Mutations in a minibinder against a LigT-like protein from Coemansia

The starting design is a 64-residue minibinder that meets its target, a LigT-like protein from Coemansia, through two helices and the loops near either end of its chain. All structures and binding effects here come from computation, and only experiments could confirm them.

Target sequence: MSSKYSLWLCPPTTSTTHSVLDAAIAKLSLSLGTPRFAPHVTLFSPIMASSDAEALEQTSAFVGQLRQQNKDGAMGISVDIGDLATGSTFYQCVFLECPGSPELFKANSIARQHWRIESQPQFRPHISLVYNNCPTDKLAKMKAQVRAALPADMPMLSFVATDIYVVKTAGPLSQWSCAGTVSISSKEDN

Starting design: MSDEEIEGIYTDEDKEFDELLKYFNSLEKKIMELAGKDDEEAEKAKEELEKVYRKFLALFGNIQ

Predicted complex (target, then binder):
């Protein structure tokens, strides 16, 4: 029986970026009555696996492909933080766009090759701040509330992801859990 | 756990995903049962499984 897993890129937990985004998400969750979740960019989803161990094995194989095809020796994947935007779905309600990182788009492309799903038309990387079923006519007000919870210079919070978080995103959001992480490092020393 | 945690967030999109997931799991079971017994039917089920997986990605990919 397979479950859904997602590959997340997260700001390092010791970074200012993590602290700022996590605090904003927590504050918005309390004030809006919406779910709290860890700050992340979804690199690729869905992955189908029958256990956490299998999901981690598939992800390790993907990272092997990533390292082979991205020989520049980067210690991670750069995530550039752009403008605040809104969308019309629960999981894409109010979010930060992540434009312009060739490394991020290449990593997604390699993931699509690895999982043999090459035809997906657009990868739109983003960092969600609110998950909500917000009526379209109220999105502008919600966006303003989210902006008030963020520092003025969001691009200064851009980060480098050094690990891929393998998250079981199966069932209700309250049941989501991290299965583990896989290091992106191109270093051969294990 | 609180009532809010028990209800969790379970969207219409999550329900649609779960219905498609039931079909996906039925195909996986069929592939396992047919492997080494009827390779032609097992391969047809694998092709259908790939179509279902592409549908997951098209409808629900990168949304979380």
């Amino acid at each position: 029986m397979s479950s859904k897993y997602s590959l997340w890129l997260c700001p390092p937990t010791t970074s200012t970026t993590h602290s700022v985004l996590d605090a904003a998400i927590a504050k918005l969750s309390l004030s809006l009555g919406t779910p709290r979740f860890a700050p992340h960019v979804t690199l690729f989803s869905p992955i189908m696996a029958s256990s956490d161990a299998e999901a981690l094995e598939q992800t390790s194989a993907f990272v092997g492909q990533l390292r082979q095809q991205n020989k520049d020796g980067a210690m991670g994947i750069s995530v550039d933080i752009g403008d605040l935007a809104t969308g019309s779905t629960f999981y894409q309600c109010v979010f930060l766009e992540c434009p312009g990182s060739p490394e991020l788009f290449k990593a997604n492309s390699i993931a699509r090759q690895h999982w043999r799903i090459e035809s997906q038309p657009q990868f739109r990387p983003h960092i969600s701040l609110v998950y909500n079923n917000c009526p379209t006519d109220k999105l502008a007000k919600m966006k303003a509330q989210v902006r008030a919870a963020l520092p003025a210079d969001m691009p200064m919070l851009s980060f480098v992801a050094t690990d891929i978080y393998v998250v079981k995103t199966a069932g209700p959001l309250s049941q989501w859990s991290c299965a583990g992480t896989v290091s992106i490092s191109s270093k051969e020393d294990n | 756990m609180s009532d809010e945690e028990i209800e969790g967030i379970y969207t219409d999109e999550d329900k649609e995903f779960d219905e498609l997931l039931k079909y996906f799991n039925s195909l996986e079971k069929k592939i396992m049962e047919l492997a080494g017994k009827d390779d032609e039917e097992a391969e047809k089920a694998k092709e259908e499984l790939e179509k279902v997986y592409r549908k997951f990605l098209a409808l629900f990919g990168n949304i979380q």

The binder's early loop, I9 to T11, lies against target P35, F90, P172 and L173. Its second helix runs from D14, hydrogen-bonded to target Y91, to N25 and E28 at the target's N-terminus. The third helix covers target F44, P46, M48 and I117. In the tail, Q64 hydrogen-bonds to target K4, H40 and Y131. Each mutant is compared with the reference, the best design up to that point, and mutations always refer to binder positions.

Mutant 1. N62I changes a tail asparagine that only grazes the target, around T42 to S45 and several nearby residues. Computed binding goes down, and the mutant has no reliable placement on the target. Isoleucine cannot hydrogen-bond through its side chain and restricts the backbone more than asparagine does, so the tail may need a polar or more adaptable residue here.

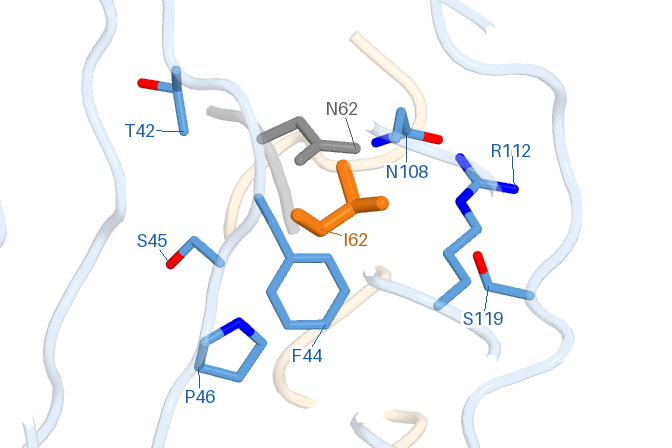
N62I near target T42, F44 and S45, with the old side chain gray, the new one orange and target residues blue. Here and below, any dashes link polar atoms that lie close in one sampled model; only those that persist from model to model count as bonds in the text.

Mutant 2. E28V replaces the second-helix glutamate that hydrogen-bonds to target S2. Predicted binding is about unchanged, and the reference stays. The binder adopts a different pose, with V28 against target K27. Because the whole arrangement differs, the tie says little about how much the S2 bond matters in the original pose.

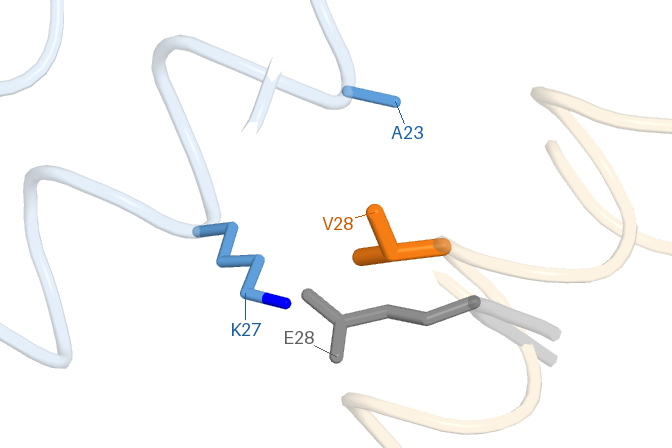
E28V beside target A23 and K27, with the old binder superimposed on the new pose.

Mutant 3. F17Y adds a hydroxyl to the second-helix ring that rests on target K4. The mutation is predicted to destabilize the complex. No dependable binding mode emerges, so the cause is uncertain, though the hydroxyl may lack room or a hydrogen-bond partner.

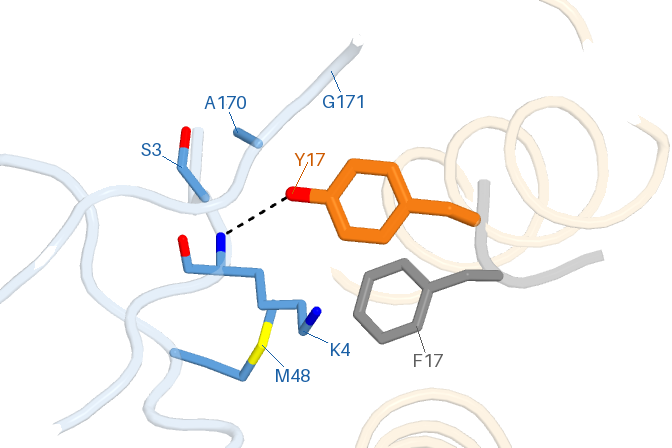
F17Y with target S3, K4, M48, A170 and G171.

Mutant 4. T11L puts leucine in place of the early-loop threonine that touches target F90. The result is a predicted loss, with the binder's position left uncertain. Leucine might seem a natural partner for an aromatic ring, but this loop may depend on threonine's smaller size or its hydroxyl.

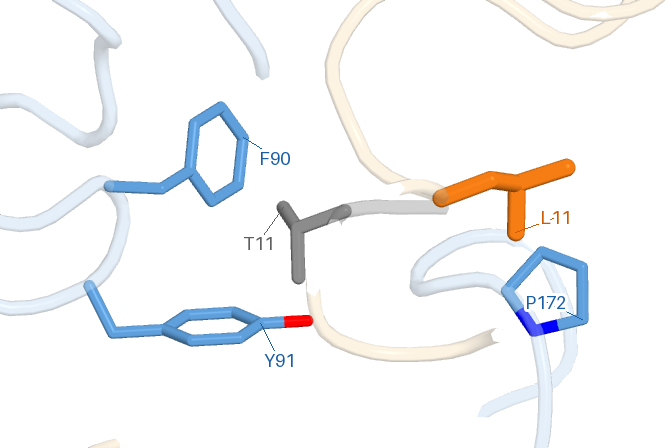
T11L with target F90, Y91 and P172.

Mutant 5. Y53H alters a third-helix tyrosine that lies against target P46, M48 and I117 and hydrogen-bonds to the P46 backbone. Computed binding falls, and no trustworthy pose is found. Histidine is shorter and more polar, so it probably cannot both cover this hydrophobic patch and reach the backbone.

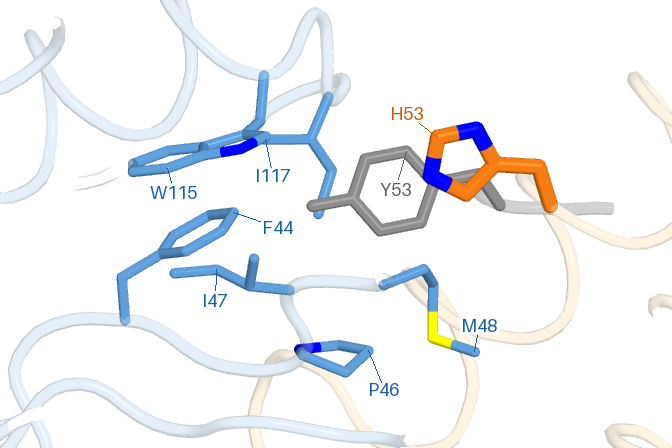
Y53H with target P46, M48, I117 and their neighbours.

Mutant 6. I9F enlarges the loop residue that contacts target P35 and F90 and shares a backbone hydrogen bond with target L173. There is no clear predicted change, and the mutation is not carried forward. The mutant's placement is unreliable, so the tie is weak evidence that a ring fits here.

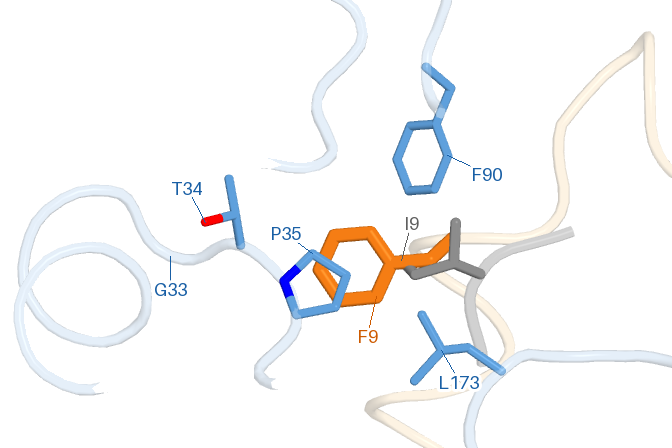
I9F with target P35, F90 and L173.

Mutant 7. L57T swaps a third-helix leucine, in contact with target F44, P46 and I117, for a smaller, polar threonine. Computed binding holds level, leaving the reference as it is. T57 retains P46 and I117 but leaves F44. Elsewhere, the backbone of binder Q64 gains a hydrogen bond to target T42, while binder I9 loses its bond to target L173. Leucine's full bulk appears dispensable.

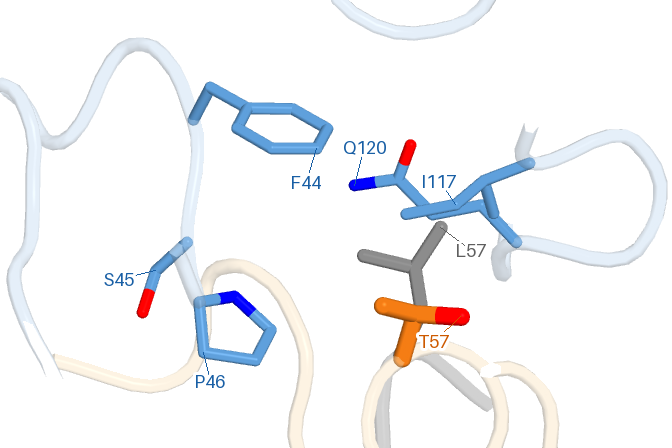
L57T with target F44, P46, I117 and Q120.

Mutant 8. L57S puts serine at the same position, where leucine touches target F44, P46 and I117. This brings a large predicted gain, and the mutant becomes the reference. S57 sits against target I117 and Q120. Binder N62 gains a hydrogen bond to Q120, and binder E28 gains one to the backbone of target S2. The bond from binder I9 to target L173 is lost, as is the contact of binder F56 with target P46. Since threonine gives no such benefit, polarity alone is an unlikely explanation. Serine's smaller, unbranched side chain may leave room for Q120 and the binder's tail to meet.

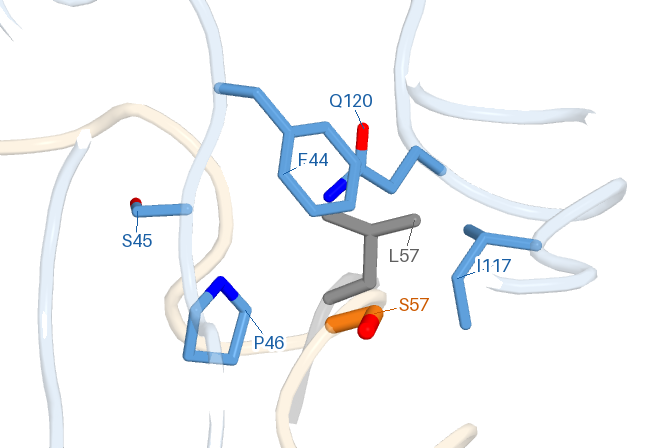
L57S with target F44, P46, I117 and Q120.

Mutant 9. F24M exchanges the second-helix ring that touches target S2 and M48 for a flexible chain. Against the L57S reference, computed binding goes down. M24 keeps M48 but loses S2. Binder F56 moves from target M48 to K4 and P46, and binder S57 trades target Q120 for P46. A rigid ring at position 24 may help hold both helices in register on the target.

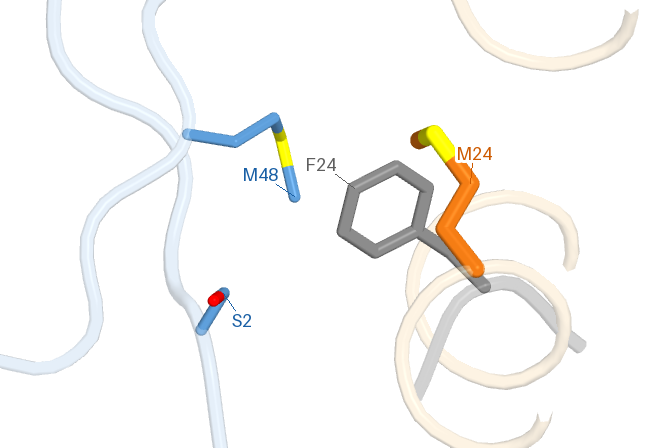
F24M with target S2 and M48.

Mutant 10. F56M makes the same exchange in the third helix, at a ring that contacts target M48. It is predicted to stabilize the complex and joins L57S in the reference. M56 still touches M48, and binder E28 loses its bond to the backbone of target S2. These contacts do not explain the gain, although a flexible side chain may fit around M48 more easily.

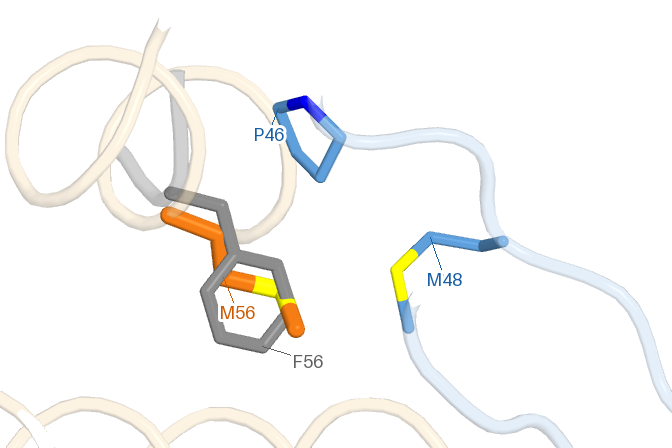
F56M with target P46 and M48.

Mutant 11. E50R reverses the charge of a third-helix glutamate that only brushes target R116. The predicted effect is neutral, so E50 stays. R50 lies against R116 and hydrogen-bonds to the backbones of target W115 and R116. It also brings two positive charges close together, and their repulsion plausibly cancels the value of the new bonds.

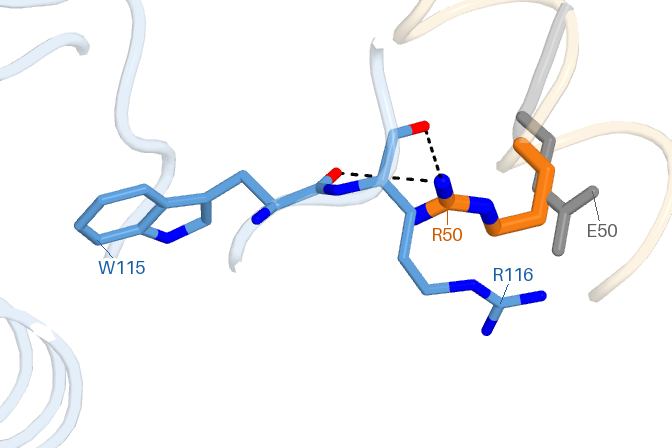
E50R with target W115 and R116.

Mutant 12. F24Y adds a hydroxyl to the ring that contacts target S2 and M48. Computed binding goes up, and the reference now carries L57S, F56M and F24Y. Y24 keeps both contacts. In the early loop, binder I9 regains its backbone bond with target L173, and binder T11 reaches target Y91. Together with F24M, this suggests that an aromatic ring suits the site. The hydroxyl shows no hydrogen bond to the target, so its benefit may be indirect, through the way the binder sits.

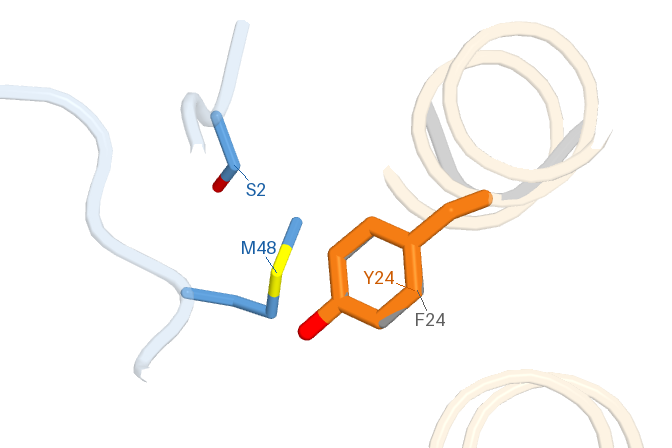
F24Y with target S2 and M48.

Mutant 13. G8K gives a long, charged side chain to an early-loop glycine in faint contact with target P172 and S174. A predicted loss follows. The pose shifts, and K8 finds no lasting partner on the target. Binder I63 picks up target Q92, but binder I9, Y10 and T11 lose their contacts with target L173, P172 and Y91, respectively. Glycine probably allows the backbone shape that presents this loop.

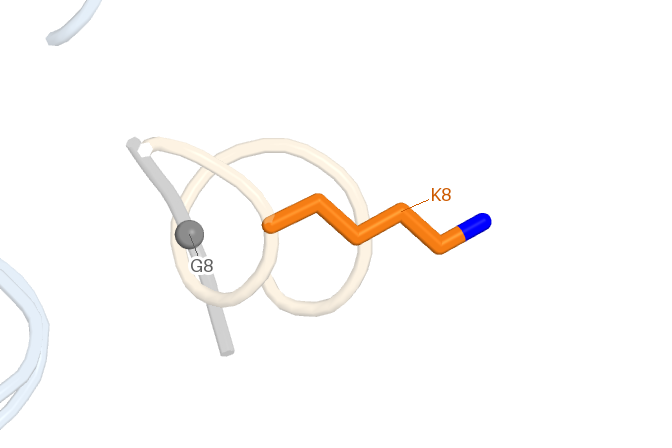
G8K with the old binder superimposed on the new pose and no target residue near enough to draw.

Mutant 14. E28D shortens the acidic side chain that hydrogen-bonds to target S2. The mutation is predicted to destabilize the complex. D28 hardly reaches S2, and binder N62 loses its backbone-to-backbone bond with target S45. With the charge unchanged, reach is the likely issue in this pose; the valine mutant, which ties with its own reference, sits in a different one.

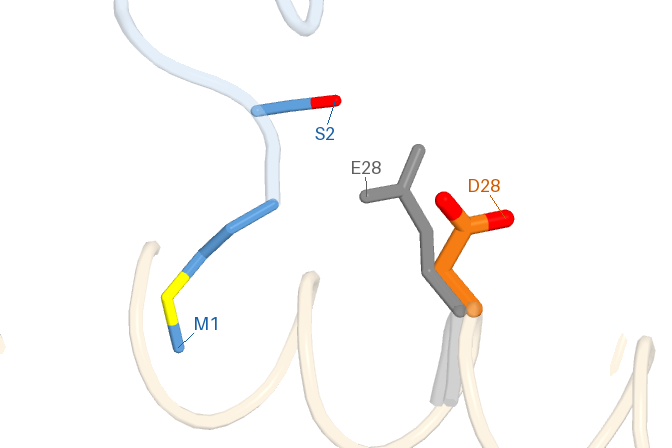
E28D with target M1 and S2.

Mutant 15. G61P stiffens the start of the tail, where glycine lightly touches target S45, P46 and Q120. Computed binding drops. P61 contacts target P121, and binder F60, N62 and I63 make new contacts with target Y91, F123 and H126, respectively. However, the N62 backbone loses its hydrogen bonds to target S45, and binder T11 leaves target Y91. Proline seems to redirect the tail, and the new contacts apparently do not make up for those lost.

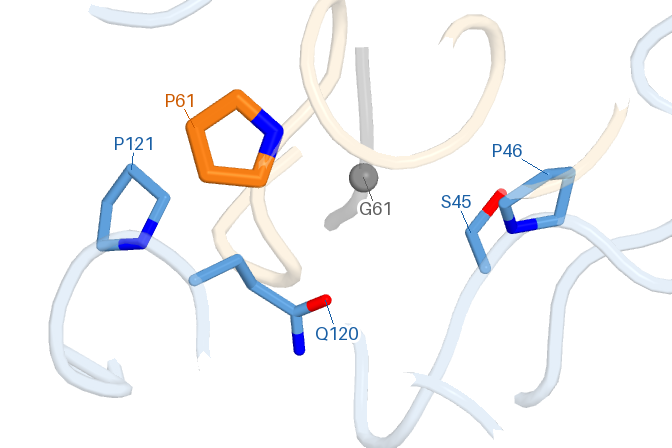
G61P with target S45, P46, Q120 and P121.

The best design is mutant 12, which combines F24Y, F56M and L57S. It shows a large predicted gain over the start, and its interface is modelled with confidence.

Final design: MSDEEIEGIYTDEDKEFDELLKYYNSLEKKIMELAGKDDEEAEKAKEELEKVYRKMSALFGNIQ

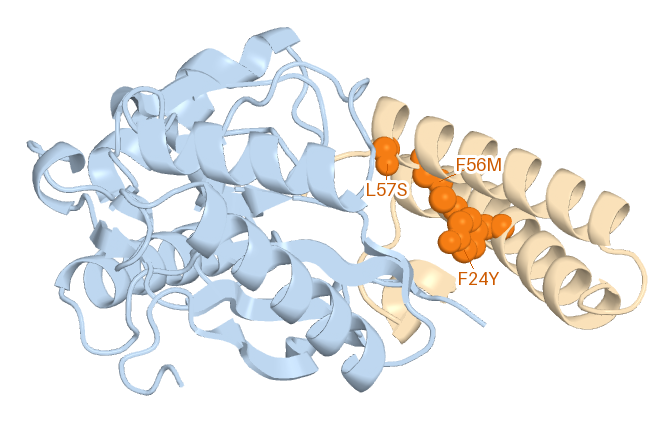
The whole final complex, with the target pale blue, the binder pale orange and the side chains that differ from the start as orange spheres.

The predictions favor a binder that covers the target's hydrophobic patch at P46, M48 and I117 with side chains of well-matched size. That means tyrosine at binder position 53 for both packing and a backbone hydrogen bond, an aromatic ring at 24, preferably tyrosine, and flexible methionine at 56. Position 57 does best with a small serine beside target Q120.

Around that patch, they favor phenylalanine at 17 against target K4, a full-length glutamate at 28 to reach target S2, and asparagine at 62 to hydrogen-bond with target S45 and Q120. The early loop is best left with I9, Y10 and T11 against target F90, Y91, P172 and L173. Binder D14 and Q64 also hydrogen-bond to the target, but no mutant tests them.

The computed results argue against lysine at glycine 8, proline at glycine 61, leucine at 11, isoleucine at 62, an added hydroxyl at 17 and shorter side chains at 53 or, in this pose, at 28. A positive charge beside target R116 brings no predicted benefit, even with added hydrogen bonds.